Side-chain replacements in a minibinder against an ASCH domain-containing protein

The target was an ASCH domain-containing protein from the Microgenomates group.

Target sequence: MDKQSNVIGFAPNLVPLIKKGTKTLTYRVGDKYGYLKVGDKILFKNSENNKVVGELEITETNWTTFKDLPIDRQGHEIYPSKQAQKDTFKKYYKQDIKDNEPILVLGFKLLTLQKGN

Starting binder, an 88-residue minibinder: MPSEAELEDDRKAYERLLRMAEEKIRAGMLDAALPVARSLMPMVERYLAENPGDPEALRLYRKFKAKVVRVLLEIYRRMAEEARRRSR

A model of the two together, with the target as the first chain:
């Protein structure tokens, strides 16, 4: 497993929500960001154009399973159902996500925006 | 009540997370190991609470709790040793 990226990507439609402060959570499969701890700083980017948008501070690192992952937690976009959440994960990760799959819950807050954002 | 297959799936997830914490400890990544190990305790406790009176759930709880406690103690012990070296 590769040690970390010092940048984390978000879909373009999520970037405005992060800037606004309404999106403060992301859920990740795998251990790519498992090195992060509360207080760490990480750059974030628009995953479509790979441009850095700004910097986040990590406010939460917790692990859960897909089974226990909520569909409606404040700070994250809402899924209409558990199946919709599963379908979304399948699209992003190109595989069915098992109920017992470990999920990293990262909480964050915006620290700075890069010039032009 | 969960089936035997559901209990086995839950056990596999807890084992994966425990192994992840142990790998991070071996790599010296104590700050990353701690949240993995700390997340396991409430997961194991919730598992037992959701399966009250189930002997297999109790057996799994005892087994995993013992493992998680040992991992947490090792993490805390090594962090304390590192803190003493830095404050010297």

Every structure described here, and every gain, loss or tie in binding, was computed rather than measured.

The first step made the replacement R46→Y in the binder's second helix, and the prediction was that binding went down. R46 had formed a salt bridge with the target's D68, whereas the tyrosine variant could not be placed reliably on the target. Tyrosine carries no positive charge, so the lost pairing was a plausible cause. The starting sequence remained the working design.

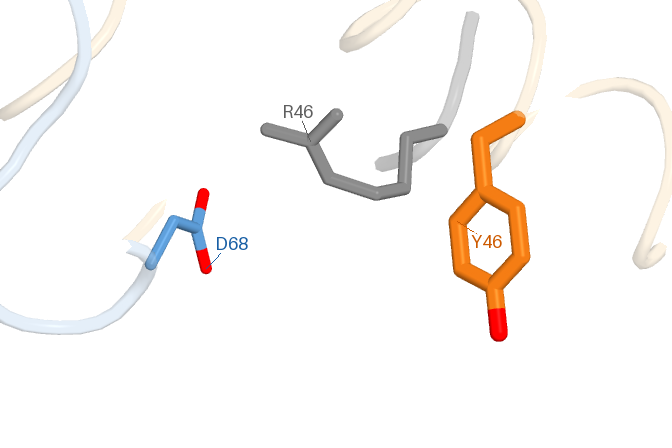
R46→Y is shown near the target's D68, with the old side chain in gray, the new one in orange and target residues in blue. In every panel, a dashed line is a polar contact in that particular model; the discussion ignores those that don't recur across predictions.

The next step combined R16→K, Y47→R and Y61→F, and the predicted strength of binding grew greatly. In the first helix, K16 kept the arginine's salt bridge with the target's E101 and its packing against P102. In the second, Y47 had made no lasting contact, but R47 paired with the target's D68, despite lying near the positive K67. Position 61, in the third helix, stayed out of the interface. The binder's Y14 also gained contacts with the target's T65 and D68, while a few others were lost. The new salt bridge may have helped, though no replacement was tested alone. All three were carried forward.

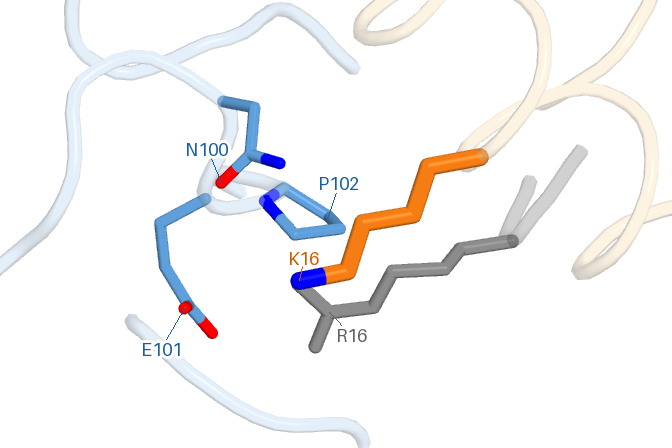
R16→K is shown with the target's N100, E101 and P102.

Set against the working design, the P35→N variant was predicted to bind better. Proline, in the second helix, had only rested against the target's strand residue T61. Asparagine kept that packing and added a hydrogen bond, which proline's side chain cannot make. That bond probably contributed to the gain, which came even though the binder's Y14 lost its contacts. N35 was kept.

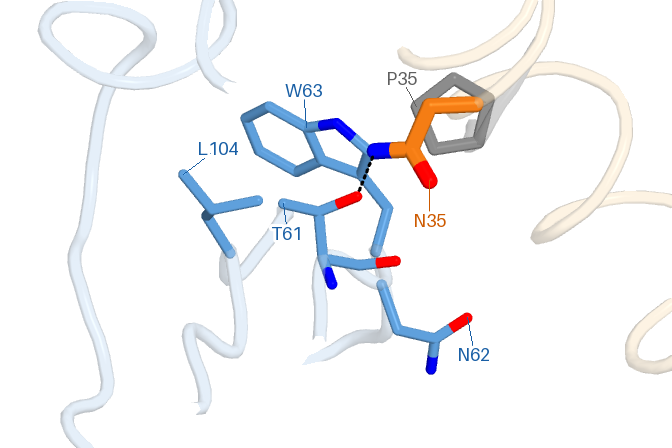
P35→N is shown with the target's T61, N62, W63 and L104.

V36→I left the modelled binder about as sticky toward the target as before. Both side chains packed against the target's W63 from the second helix, so the site appeared to accept an extra methylene without rewarding it. Y14 regained its contacts and N35 lost some packing, with no net benefit. The working design kept valine.

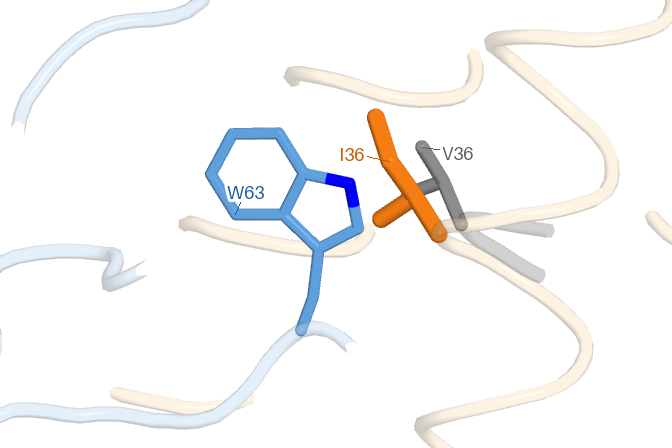
V36→I is shown with the target's W63.

With K12→L and D31→Y engineered into the binder, the target was predicted to find it a tighter partner. K12, in the first helix, had only grazed the target's N100, whereas leucine packed against it. At binder position 31, in the second helix, both aspartate and tyrosine lay against the target's K37. The aspartate had formed no salt bridge there, and an aromatic ring can offer more surface to a lysine's hydrocarbon stem. Either replacement could have supplied the gain, and both were adopted.

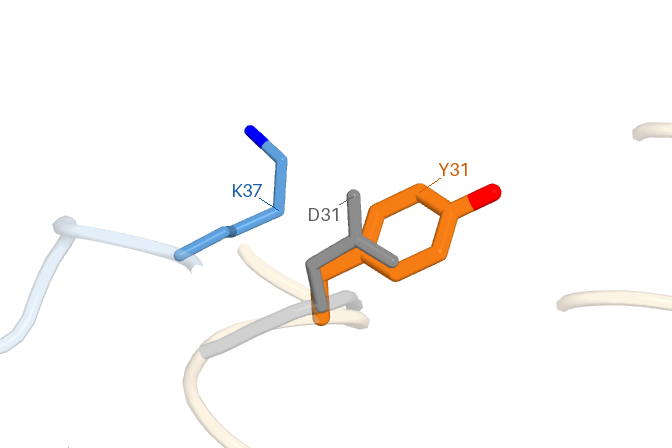
The binder's D31→Y is shown with the target's K37.

For L12→M, A13→D and K16→Y together, the computed verdict was that binding fell sharply. All three lay in the first helix. M12 lost leucine's contact with the target's N100, and D13 still met N100 but lost alanine's packing against T65. Y16 stayed against the target's P102 while giving up lysine's hydrogen bond to N100 and salt bridge with E101. Removing a positive charge and adding a negative one near this acidic loop probably hurt. The variant was dropped.

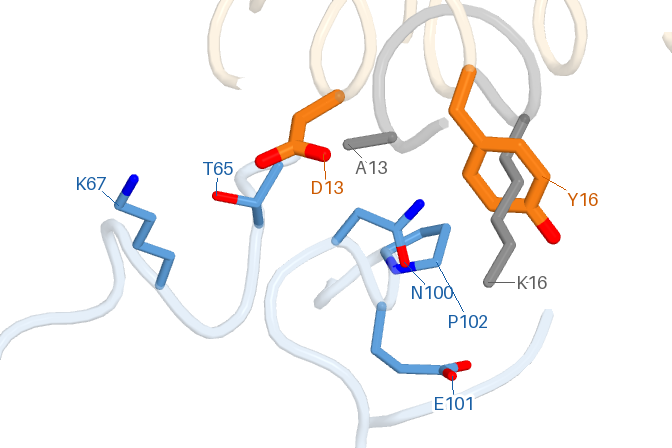
K16→Y and A13→D are shown with the target's T65, K67, N100, E101 and P102.

For the variant carrying L12→I, S39→N and M43→I, the predicted strength of binding shrank greatly, and no dependable bound structure emerged. In the working design, S39 of the second helix made hydrogen bonds to the target's N62 and the backbone of W63, and also packed against W63. Asparagine may have been too long for that close fit. However, isoleucine's branching could also have disturbed the packing of position 12 against the target's N100, or the light touch of position 43 around T64. None was kept.

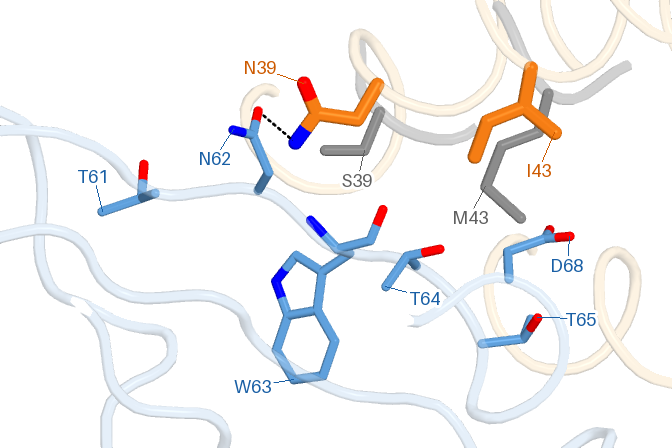
S39→N and M43→I are shown with the target's T61 through T65 and D68.

A variant with L17→N, M29→I and S39→D was compared with the working design, and its predicted binding was far inferior. Its position on the target was uncertain, leaving only the old contacts as evidence. L17, in the first helix, had packed against the target's W63 and P102, and the loop residue M29 against Y35. Asparagine would have put a polar group into a nonpolar contact, while aspartate at 39 would normally be unable to donate a hydrogen bond as serine can. The working design was unchanged.

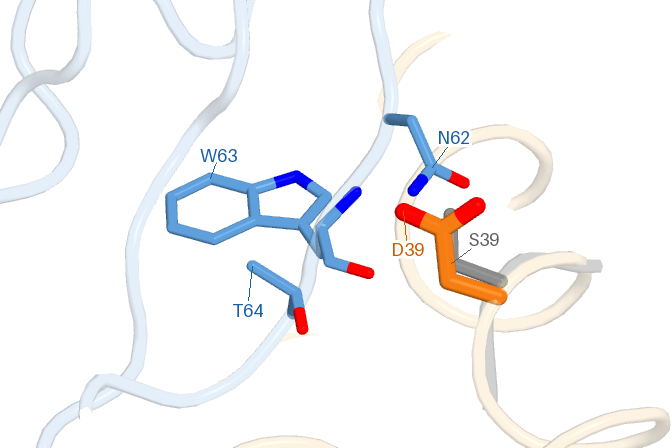
S39→D is shown with the target's N62, W63 and T64, with the variant laid onto the earlier design's pose.

A27→S made the binder neither more nor less sticky in the prediction. Neither side chain at this first-helix position held a steady contact with the target, so the added hydroxyl apparently had nothing to engage. Alanine was retained.

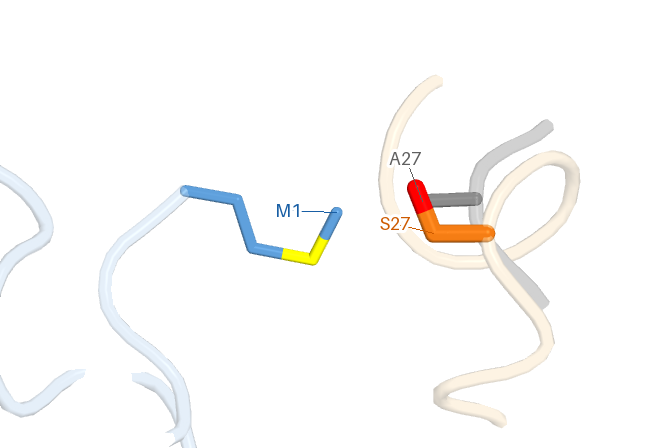
A27→S is shown with the target's M1.

Once V36→R and M43→Q were built in, the binder was expected to be a much looser partner. R36 still lay against the target's W63 and added a salt bridge with the target's D31. Q43 bonded to the backbone of W63 and packed against T64, both of which methionine had only brushed. Meanwhile, the binder's L12 and K16 lost contacts with the target's N100. The new polar contacts may not have repaid those losses or the cost of shielding polar groups from water. Both replacements were discarded.

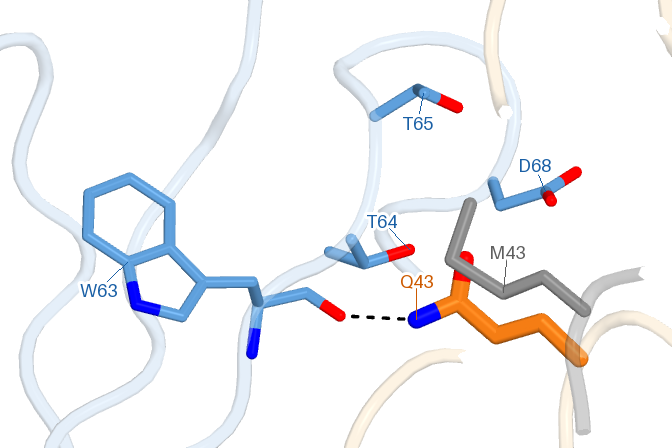
M43→Q is shown with the target's W63, T64, T65 and D68.

The call for M20→R with S39→F was that predicted binding dropped steeply, with no trustworthy placement on the target. M20 had packed against the target's W63 and P102 from the first helix, and arginine would have brought a charge to that nonpolar patch. Phenylalanine would have removed the hydrogen bonds of S39 and added considerable bulk. Either could have disrupted the interface, and neither was carried forward.

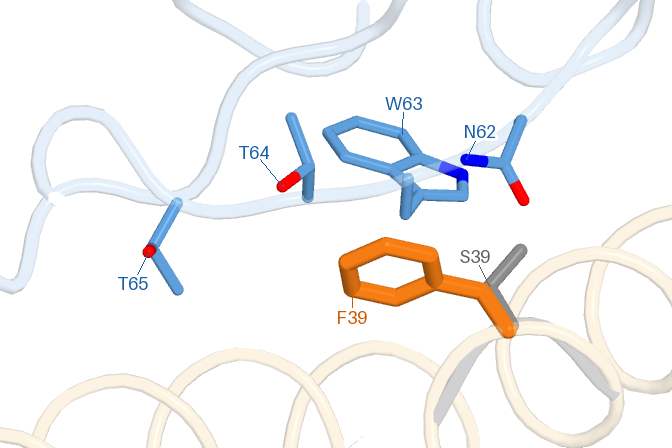
S39→F is shown with the target's N62 through T65, with the variant laid onto the earlier design's pose.

With D9→N, E56→R and S87→G, the computed strength of binding grew. D9, in the first helix, had sat close to the like charge of the target's D99. The neutral asparagine packed against D99 and N100 and formed a hydrogen bond to the N100 backbone. Positions 56 and 87, in the third helix, made no steady contact before or after. Relief of repulsion was the most direct explanation, although the change in overall charge might also have mattered. All three entered the working design.

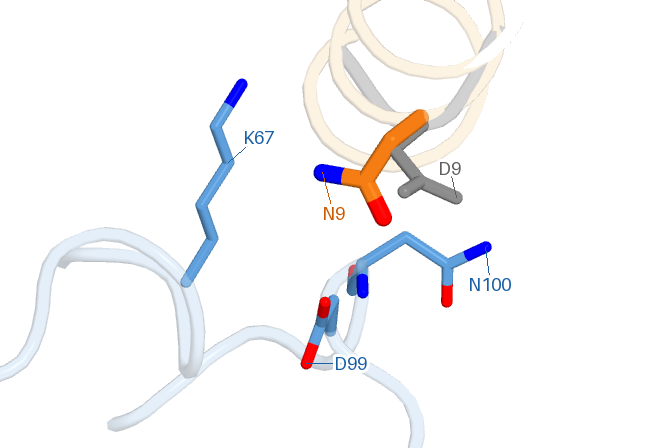
D9→N is shown with the target's K67, D99 and N100.

Measured only by prediction against the new working design, the V36→I and V44→I variant bound indistinguishably. I36 again packed against the target's W63, and position 44, also in the second helix, stayed clear of the target. The binder's D10 and R47 lost their salt bridges with the target's K67 and D68, and the contacts did not explain why this cost so little. Both valines stayed.

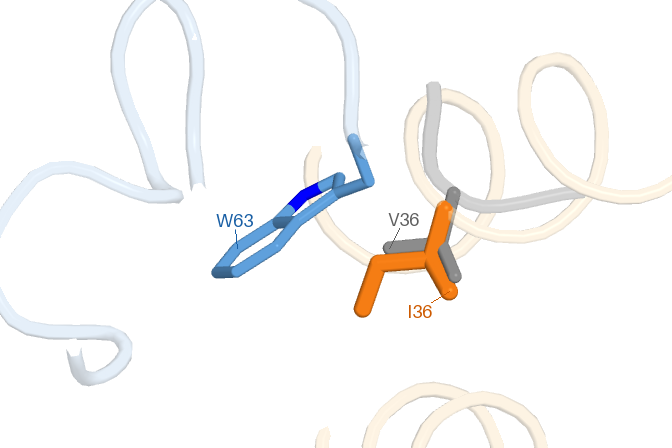
V36→I is shown with the target's W63.

K24→L with R46→Q rendered the modelled binder far less sticky, and its bound arrangement could not be settled. K24, in the first helix, had formed a salt bridge with the target's D31, while R46 by then only skimmed D68. Both replacements removed a positive charge facing an aspartate. The lost bridge was the more obvious suspect, but R46 had also been sensitive when replaced alone. The pair was dropped.

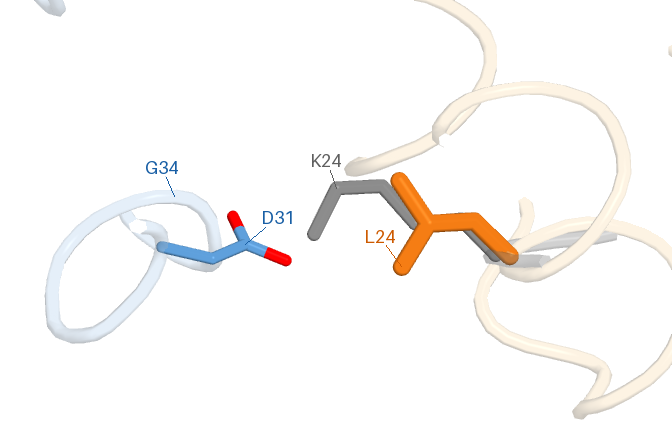
K24→L is shown with the target's D31 and G34, with the variant laid onto the earlier design's pose.

With V36→I, M43→I and R47→H installed, the target was predicted to find the binder a looser partner. I36 kept its packing against the target's W63, but I43 only brushed T64, where methionine had packed. The shorter, mostly neutral H47 lost arginine's salt bridge with the target's D68, and the binder's N9 also came away from D99 and N100. Since V36→I had been neutral alone, positions 43 and 47 were the likelier causes. The working design stood.

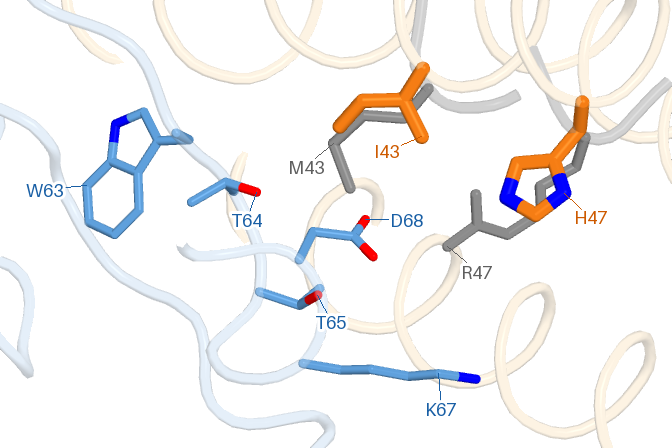
M43→I and R47→H are shown with the target's W63, T64, T65, K67 and D68.

For L17→K, V36→I and R46→K, the prediction was that binding went far down, and the model found no convincing complex. V36→I had been tolerated, and R46→K preserved the charge near the target's D68. Suspicion therefore fell mainly on K17, which put a charge where leucine had packed against the target's W63 and P102, although it was not tested separately. Nothing was kept.

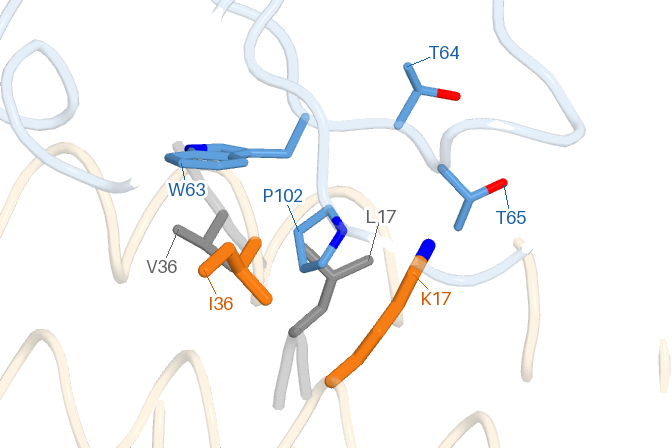
L17→K and V36→I are shown with the target's W63, T64, T65 and P102.

For K16→F, M20→L and K24→L, the expected strength of binding shrank greatly, and the binder shifted on the target. F16 packed against the target's D31, W63 and P102 but lost lysine's polar bonds to N100 and E101. L20 kept W63 and lost P102, while L24 traded the salt bridge with the target's D31 for contact with M1. The binder's N9 and D10 lost contacts too. Nonpolar packing apparently could not replace the charge pairs that had held the first helix in position, and the variant was set aside.

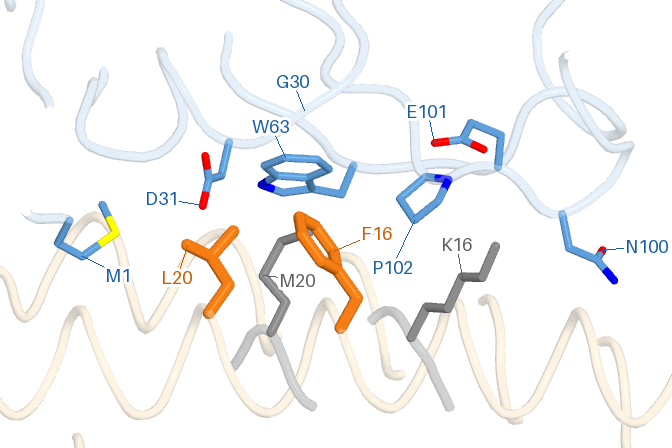
K16→F and M20→L are shown with the target's M1, G30, D31, W63, N100, E101 and P102.

The best design overall carried D9→N, K12→L, R16→K, D31→Y, P35→N, Y47→R, E56→R, Y61→F and S87→G. It was predicted to bind far better than the starting sequence, with a confidently modelled interface.

Final sequence: MPSEAELENDRLAYEKLLRMAEEKIRAGMLYAALNVARSLMPMVERRLAENPGDPRALRLFRKFKAKVVRVLLEIYRRMAEEARRRGR

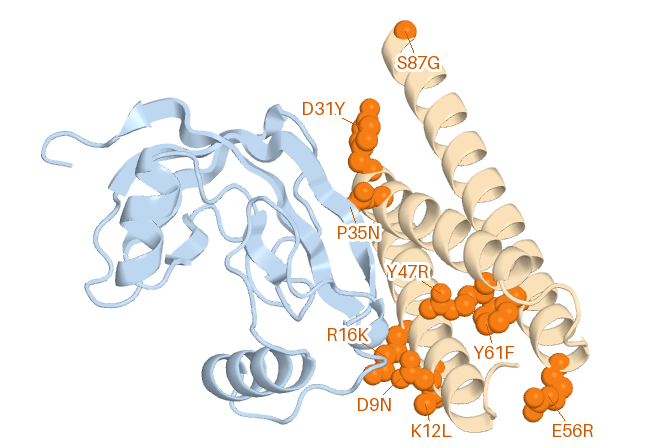
The final complex is shown with the target in pale blue, the binder in pale orange and the side chains that differ from the start as orange spheres.

The predictions favored a nonpolar center on the target's W63 and P102. The binder's L17 and M20 covered both, valine or isoleucine at 36 met W63, and M43 lay against the neighboring T64. Small or short polar side chains suited the adjacent strand, with the binder's S39 bonding to N62 and the W63 backbone, and N35 to T61. Around that center, the favored designs placed positive residues opposite the target's acids: K16 at E101, K24 at D31, and R47, with R46 nearby, at D68. Neutral N9, L12 and A13 fitted against the target's loop around N100, while the binder's D10 and Y31 met the target's K67 and K37.

The predictions disfavored charged or polar residues at binder positions 17, 20 and 36, larger residues at 39, acids near the target's D99 and E101, and the loss of positive charge at binder positions 16, 24, 46 and 47. Most of these cautions came from combined replacements, so they were less certain for any single position than the benefit of N35, the tolerance of I36 or the cost of Y46.